Redesigning a nanobody against a DUF2249 domain: a nonpolar patch edged with charge

The target is a DUF2249 domain-containing protein from Rhizobium, and the binder is a nanobody, a single antibody domain that reaches its target mainly through three loops, CDR1 to CDR3. The site poses a mixed chemical problem. Target residues F26, V47, P48, L49, Y51 and M55 offer nonpolar and aromatic surface, which favors greasy side chains that shed water. Around them lie polar and charged groups: the bases R18 and R21, the histidines H22, H44 and H52, and the acid E54. A binder has to cover the first kind of surface without leaving the second kind poorly matched.

Target sequence: MTVVEDHILKLDVREIPRVERHPRIFGMLNSLLPDYQLILTVDHDPVPLYYHLEMHYDGMFGWEYLSRGPEIWEVRIRRKKHEGCNCNCGGGH

Starting nanobody: QVQLVESGGGLVQPGGSLRLSCAASGSIYDISVRGWYRQAPGKQRELVAHIMNNGNTKYADSVKGRFTISRDNAKNTVYLQMNSLKPEDTAVYYCNEKRFTEEEWRRIFGPGEESWGQGTQVTVSS

Computed backbone of the complex, before any changes:
Amino acid sequence: MTVVEDHILKLDVREIPRVERHPRIFGMLNSLLPDYQLILTVDHDPVPLYYHLEMHYDGMFGWEYLSRGPEIWEVRIRRKKHEGCNCNCGGGH
Amino acid sequence: QVQLVESGGGLVQPGGSLRLSCAASGSIYDISVRGWYRQAPGKQRELVAHIMNNGNTKYADSVKGRFTISRDNAKNTVYLQMNSLKPEDTAVYYCNEKRFTEEEWRRIFGPGEESWGQGTQVTVSS
């Protein structure tokens, strides 16, 4: 029997209306504990998200493509151990 | 449409320097990322450095401290200053630009648009 204990959350963005994508994705990312990961499934290369993470979270998350399309893209975003959220959302709320 | 033209490649000895230029023609986008990628024979294309419109930069670990990317917005040109060149820096260097509409950026969707230059050869050999 295999028990999944590697702290993986999954989100299929294809099922989410576009106006809800930003708050859902960033809400999940802001709640990730160190070494937890979020696996996104999307129907295109989510390039803007990568640069949002670079701009706003500088080094907090790792980024790895698990599938590169062309129809289904999967990206693993892992919270690194060294840095928590730099906003007031860390630990306390 | 945006066209990217690289220049500044050539042959240089180890320890030498080169400056690559990437001039863009066409519309200037408010949200774009321009960078340099390189591809050596038999290897996959890899990121060297990129710069965002706001000045944020990123470098591959293999070039940190030796290469500097910069942007001249008046000329719509991005430069890559390459110092302390090594034989392993030998590659074809490609300019790349990724562009997003405001909606794509704000709502985090769409692949945006992407342009590649034709490449410029950099050869580091004694």

Residues are numbered sequentially along each chain shown, not by an antibody scheme. Everything here is computed: a structure prediction model supplies the poses, and its interface score, not a laboratory assay, decides each outcome.

In the starting design, CDR3 does most of the work. Binder W105 lies against target P48, Y51, H52 and M55, I108 reaches H22, F26, P48, L49 and H52, and F100 covers V47, P48 and Y51. From CDR2, H50 hydrogen-bonds to E54 and M52 meets M55. This design is the first baseline. Each candidate below changes the current baseline and is compared with it.

1. The first candidate carries three mutations, M52->F in CDR2 and F100->L and I108->T in CDR3. In the baseline, M52 touches target M55, F100 covers V47, P48 and Y51, and I108 sits among H22, F26, P48, L49 and H52. The predicted effect is negative, and the baseline stays as it was. The model gives no reliable pose, so no new contacts can be read. One plausible contributor is I108->T, which puts a smaller, more polar side chain where isoleucine met a largely nonpolar surface, but the three changes are not separated.

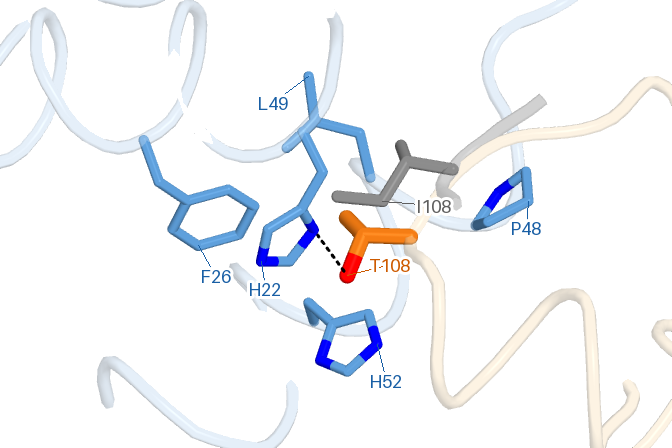
Close-up of I108->T, with the old side chain in gray, the new one in orange and target residues H22, F26, P48, L49 and H52 in blue. Dashes in these pictures mark polar contacts in a single prediction; the text counts only contacts that most of the models share.

2. Two neighbors in CDR3 change next, I108->L and F109->Y. I108 has the broad contact set just described, while F109 rests on target R18. The predicted effect is positive, and both mutations enter the baseline. L108 keeps all five of isoleucine's partners, and Y109 stays on R18. Leucine preserves the nonpolar character of position 108, and tyrosine keeps an aromatic ring at 109 while adding a hydroxyl. Since the listed contacts are unchanged, they do not explain the gain or show which mutation matters more.

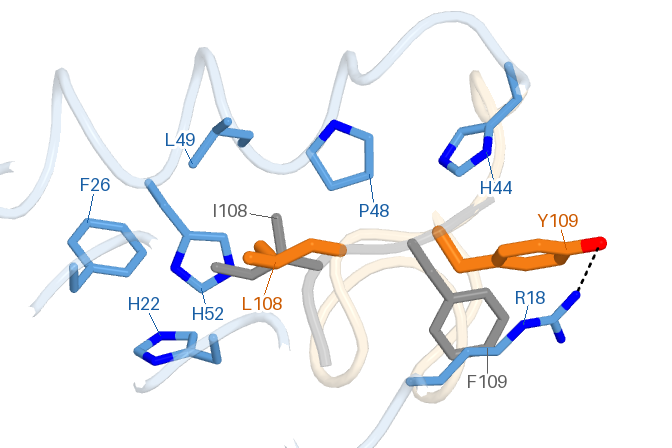
Close-up of I108->L and F109->Y, with target residues R18, H22, F26, H44, P48, L49 and H52.

3. This candidate combines W105->F and G110->Y, both in CDR3. W105 touches target P48, Y51, H52 and M55, and its backbone hydrogen-bonds to H52. G110 contributes a backbone hydrogen bond to H44. The predicted effect is strongly negative, so neither mutation is kept. F105 retains every contact listed for tryptophan, but Y110 loses the bond to H44 and only grazes D45, V47 and P48. Nearby, R107 comes away from V19 and Y109 from R18. A likely reason is that a bulky side chain in place of glycine disturbs the loop, though the smaller ring at 105 may also cost something.

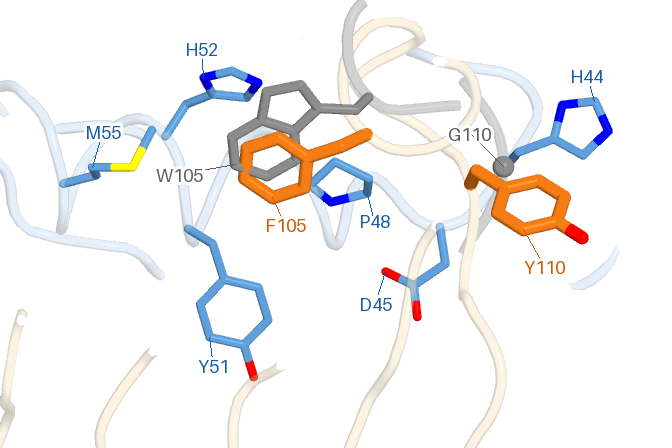
Close-up of W105->F and G110->Y, with target residues H44, D45, P48, Y51, H52 and M55.

4. Here two CDR2 mutations, M52->L and N53->F, join one in CDR3, R107->E. M52 touches target M55, N53 has no steady partner, and R107 lies against V19. The predicted effect is positive, and all three mutations join the baseline. L52 holds its place on M55, and F53 now meets M55 as well. E107 turns to R18 and forms a salt bridge with it, as does the unchanged binder residue E103. The charge change probably helps, since an acid suits a basic neighbor better than another base does, but the CDR2 changes may share the credit.

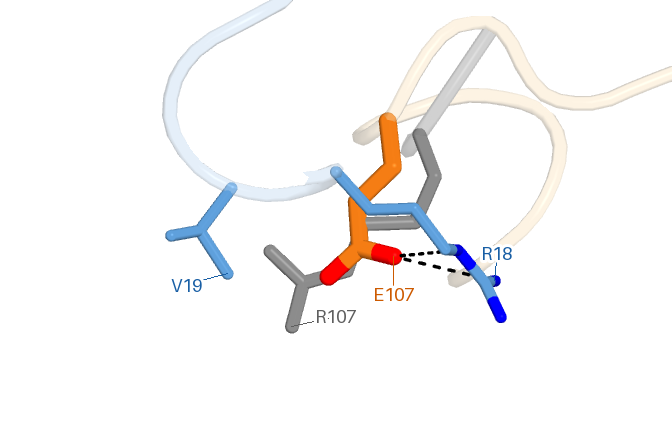
Close-up of R107->E, with target residues R18 and V19.

5. The mutations are N54->I in CDR2 and L108->M in CDR3. N54 touches target M55, and L108 holds the contacts with H22, F26, P48, L49 and H52. The predicted effect is strongly negative, and the baseline is unchanged. I54 still meets M55. M108 gives up P48 and picks up I25, keeping its other partners, while the backbone bond from G110 to H44 disappears. Both new side chains are nonpolar and still in contact, so the contacts do not account for so large a loss.

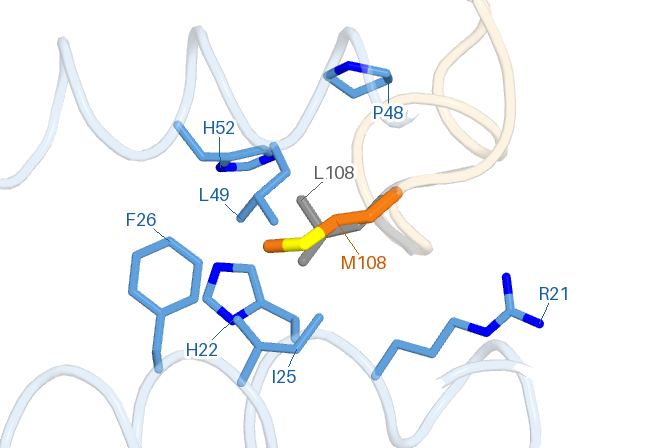
Close-up of L108->M, with target residues R21, H22, I25, F26, P48, L49 and H52.

6. Three residues are cut down together: L52->T in CDR2, and K98->S and L108->G in CDR3. L52 sits on target M55, K98 on Y51, and L108 on its five partners. The predicted effect is strongly negative, and none of the three is retained. The whole pose shifts. T52 moves to Y51, S98 has no steady contact, and G108 keeps only a hydrogen bond between its backbone and that of L49. H50 loses E54, although Y109 gains R21 and P111 gains H44. The probable common thread is lost side-chain bulk, most obviously at 108, where glycine has no side chain to bury.

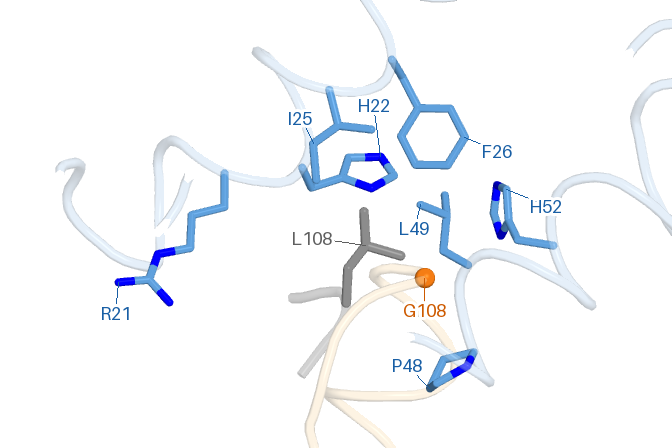
Close-up of L108->G, with target residues R21, H22, I25, F26, P48, L49 and H52.

7. This candidate has L52->K in CDR2 with W105->H and P111->I in CDR3. L52 rests on target M55. W105 covers P48, Y51, H52 and M55 and now hydrogen-bonds to H52 through its side chain as well as its backbone. P111 makes only slight contact with D45 and V47. The predicted effect is strongly negative, and the baseline carries on unaltered. With no dependable pose, the new contacts are unknown. Lysine brings a charge to a nonpolar contact and histidine is smaller than tryptophan, so either could contribute.

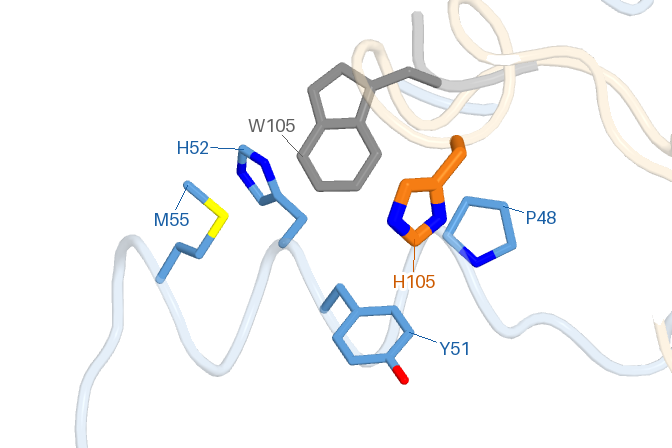
Close-up of W105->H, with target residues P48, Y51, H52 and M55.

8. The pair is N54->R in CDR2 and E104->G in CDR3. N54 touches target M55, and E104 only brushes P48. The predicted effect is negative, and both mutations are dropped. R54 remains on M55, G104 still brushes P48, and N56 gains contact with M55. Meanwhile E103 loses its salt bridge with R18. That lost charge pairing is a reasonable suspect, but the candidate does not show which mutation causes it.

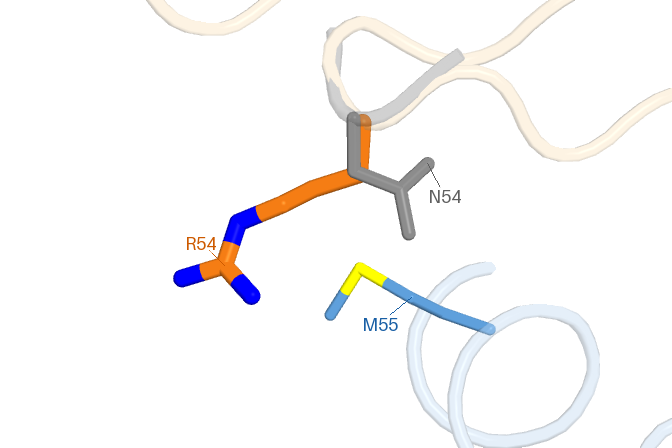
Close-up of N54->R, with target residue M55.

9. Two central CDR3 residues change, W105->F and L108->D. W105 has its four-residue contact and both hydrogen bonds to target H52, and L108 its five largely nonpolar partners. The predicted effect is strongly negative, and the baseline remains. F105 keeps the packing and the backbone bond but not the side-chain bond, which phenylalanine cannot make. D108 withdraws to H22 and H44, hydrogen-bonding to H44, and leaves F26, P48, L49 and H52. The salt bridge from E103 to R18 is also lost. The likeliest problem is a charged side chain in a place that leucine fills with nonpolar bulk.

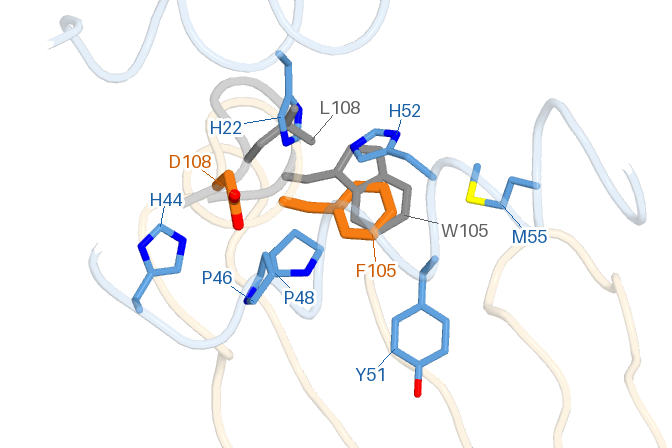
Close-up of L108->D and W105->F, with target residues H22, H44, P46, P48, Y51, H52 and M55.

10. The mutations are N54->I in CDR2, and W105->T and E107->D in CDR3. N54 touches target M55, W105 spans P48, Y51, H52 and M55, and E107 forms a salt bridge with R18. The predicted effect is strongly negative, and no change is carried forward. The pose is too uncertain to show what replaces those contacts. Aspartate keeps the negative charge at 107, whereas threonine removes the large aromatic surface at 105, which makes W105->T the more likely source of trouble.

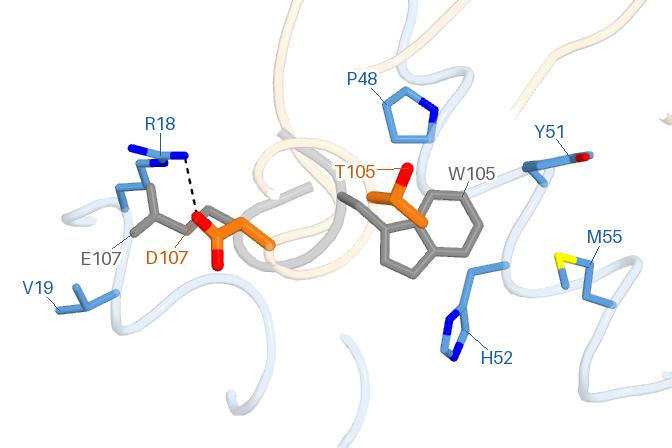
Close-up of W105->T and E107->D, with target residues R18, V19, P48, Y51, H52 and M55.

11. F53->E in CDR2 is paired with W105->Q in CDR3. F53 lies on target M55, and W105 has the contacts already described. The predicted effect is strongly negative, and the baseline holds. Again the model offers no trustworthy pose. Both mutations exchange an aromatic side chain for a polar or charged one, a poor expected match for M55 and the nonpolar surface near it.

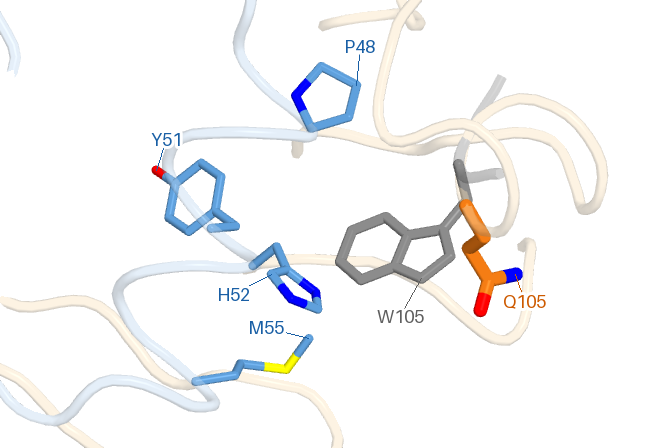
Close-up of W105->Q, with target residues P48, Y51, H52 and M55.

12. This candidate joins L52->N in CDR2 to E107->T in CDR3. L52 touches target M55, and E107 both contacts R18 and pairs with its charge. The predicted effect is negative, and neither mutation is adopted. N52 stays on M55 and T107 on R18, but the salt bridge at 107 is gone because threonine has no charge. N56 and K58 also lose their hydrogen bonds to M55 and Y50, while Y109 gains R21 and P111 gains H44. Loss of the charge pair is a plausible cause, with the more polar residue at 52 a possible second.

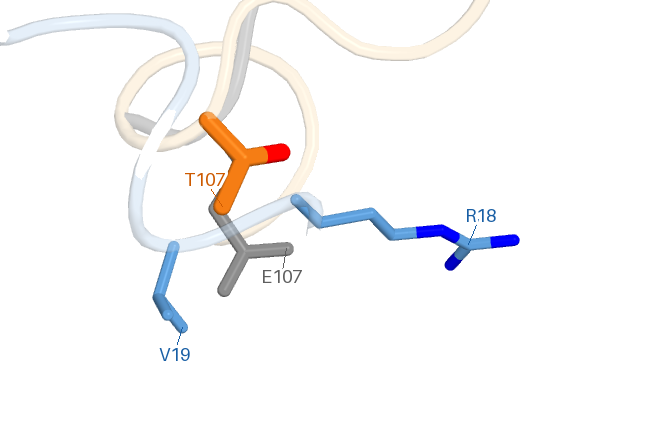
Close-up of E107->T, with target residues R18 and V19.

13. Three loop positions change: Y29->S in CDR1, and K98->R and Y109->F in CDR3. Y29 has no steady partner, K98 touches target Y51, and Y109 touches R18. The predicted effect is neutral, and the baseline is not replaced. S29 still touches nothing steadily, and R98 moves to V47. F109 leaves R18 for V13, I25, V42 and P46, a nonpolar group that suits its ring. G110 trades its bond to H44 for one to the backbone of D45. Gains and losses may offset one another.

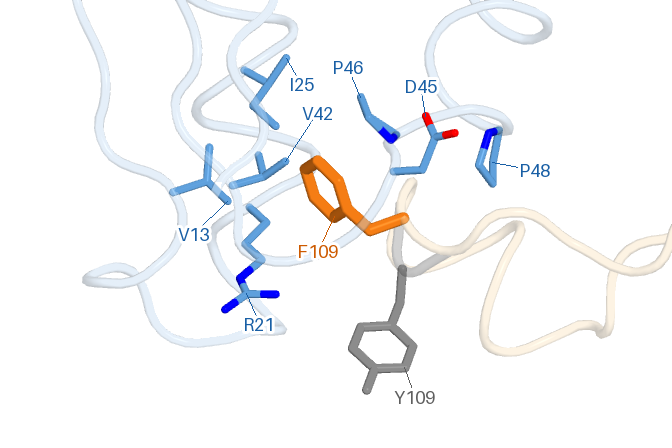
Close-up of Y109->F, with target residues V13, R21, I25, V42, D45, P46 and P48.

14. All three mutations fall in CDR2: H50->L, L52->A and N54->I. H50 touches target Y51 and E54 and hydrogen-bonds to E54, while L52 and N54 both meet M55. The predicted effect is strongly negative, and the baseline persists. L50 rests on Y51 and M55, A52 stays on M55, and I54 has no steady contact. K58 gains a salt bridge with E54 but loses its bond to Y50, W105 leaves M55, and G110 loses H44. Leucine cannot replace histidine's hydrogen bond, and alanine offers less bulk than leucine; either may matter.

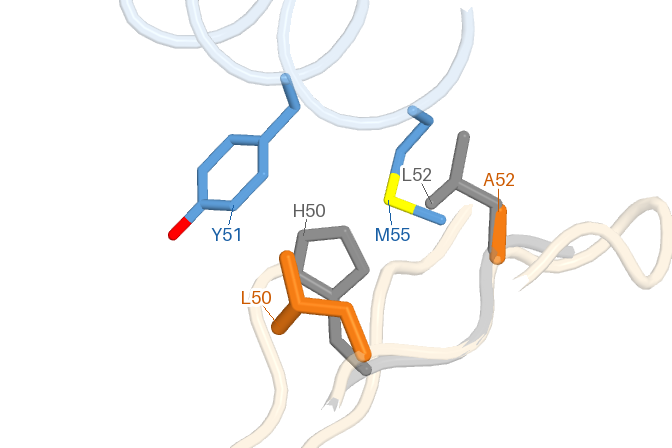
Close-up of H50->L and L52->A, with the old binder laid onto the new pose and target residues Y51 and M55.

15. W105->F returns, now alongside E107->L, both in CDR3. W105 holds target P48, Y51, H52 and M55 with two hydrogen bonds to H52, and E107 pairs with R18. The predicted effect is strongly negative, and both mutations are set aside. F105 keeps the packing and the backbone bond but loses the side-chain bond. L107 scarcely meets R18, and the salt bridge from E103 vanishes too. An uncharged residue at 107 probably hurts beside a base, on top of any cost at 105.

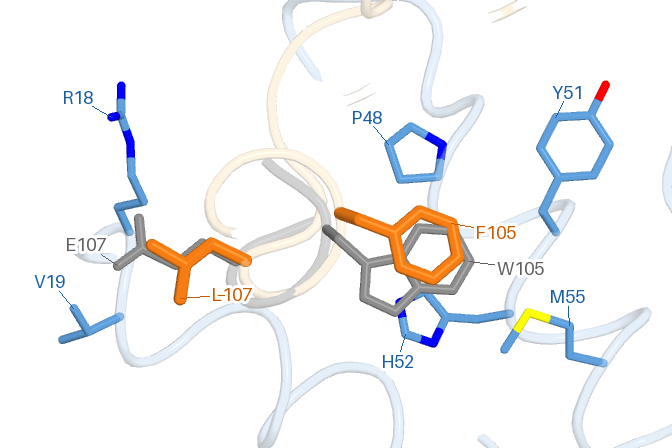
Close-up of W105->F and E107->L, with target residues R18, V19, P48, Y51, H52 and M55.

16. F53->Y in CDR2 comes with Y109->P in CDR3. F53 touches target M55, and Y109 touches R18. The predicted effect is strongly negative, and the baseline stands. Y53 keeps M55, but P109 makes only marginal contact with R18 and H44. L108 comes off H52, and G110 loses its bond to H44. Proline, which is rigid and lacks an aromatic ring, probably disrupts this stretch of loop, though F53->Y is not cleared.

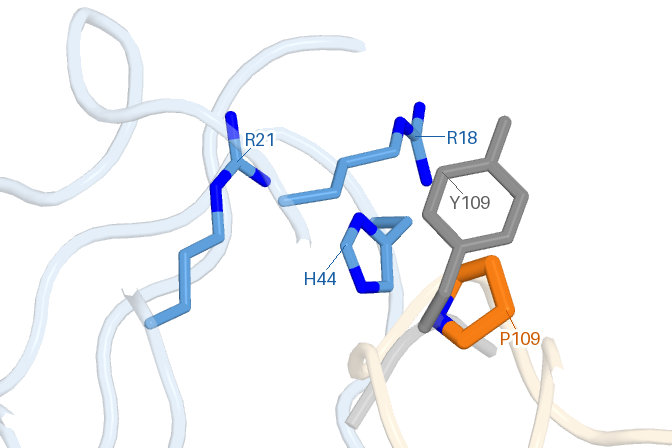
Close-up of Y109->P, with target residues R18, R21 and H44.

17. The last candidate alters three acids in CDR3: E103->D, E104->L and E107->D. E103 and E107 form salt bridges with target R18, and E104 barely reaches P48. The predicted effect is neutral, so the baseline is kept. D103 and D107 both preserve their salt bridges, and L104 makes faint contact with R18 and P48. Y109 gains R21, while the backbone of W105 loses its bond to H52. The retained negative charges plausibly explain why so little changes.

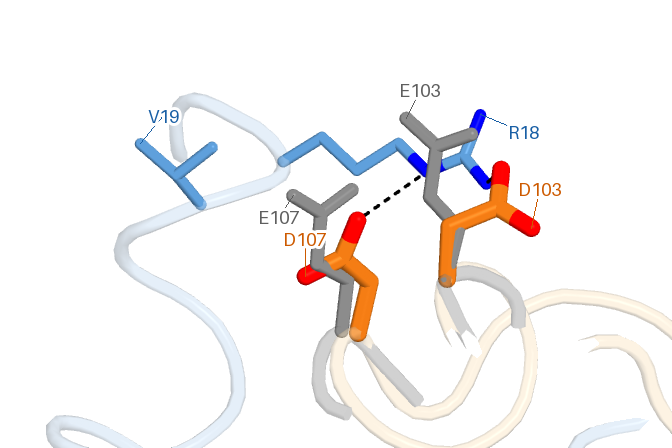
Close-up of E107->D and E103->D, with target residues R18 and V19.

The best design is therefore the baseline set by candidate 4. It differs from the start by M52->L, N53->F, R107->E, I108->L and F109->Y, and its predicted improvement over the start is large, with moderate confidence in the interface.

Final nanobody: QVQLVESGGGLVQPGGSLRLSCAASGSIYDISVRGWYRQAPGKQRELVAHILFNGNTKYADSVKGRFTISRDNAKNTVYLQMNSLKPEDTAVYYCNEKRFTEEEWRELYGPGEESWGQGTQVTVSS

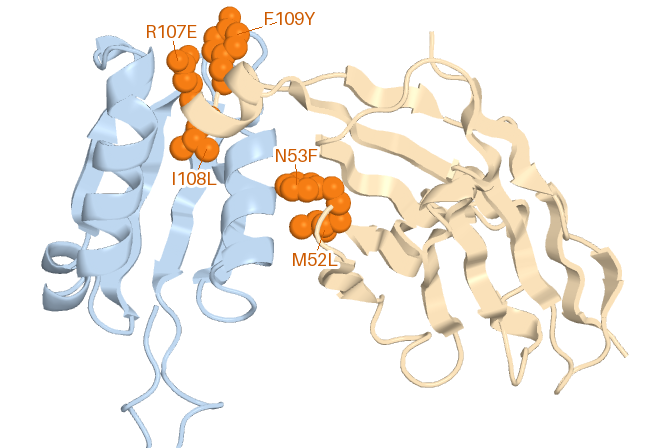
The whole final complex, with the target in pale blue, the binder in pale orange and the side chains that differ from the start as orange spheres.

What this target wants, as far as the predictions favor anything, is a nonpolar core with acids at its edge. In CDR3, position 105 favors tryptophan: phenylalanine, histidine, threonine and glutamine all appear only in strongly negative candidates, though never alone. Position 108 favors leucine, and threonine, methionine, glycine and aspartate all accompany losses. The methionine result warns that greasiness alone may not be enough. Positions 103 and 107 favor an acid facing R18, and aspartate seems an acceptable stand-in for glutamate. At 109 an aromatic residue looks suitable and proline risky, while glycine is the safer choice at 110.

In CDR2, leucine at 52 and phenylalanine at 53 suit M55, and H50 is best left to bond with E54. N54 is also best left alone, since every candidate that changes it does worse. The things to avoid are polar or charged residues within the nonpolar core, and the loss of negative charge near R18. Because nearly every lesson comes from combined mutations, each is a hypothesis to test one residue at a time.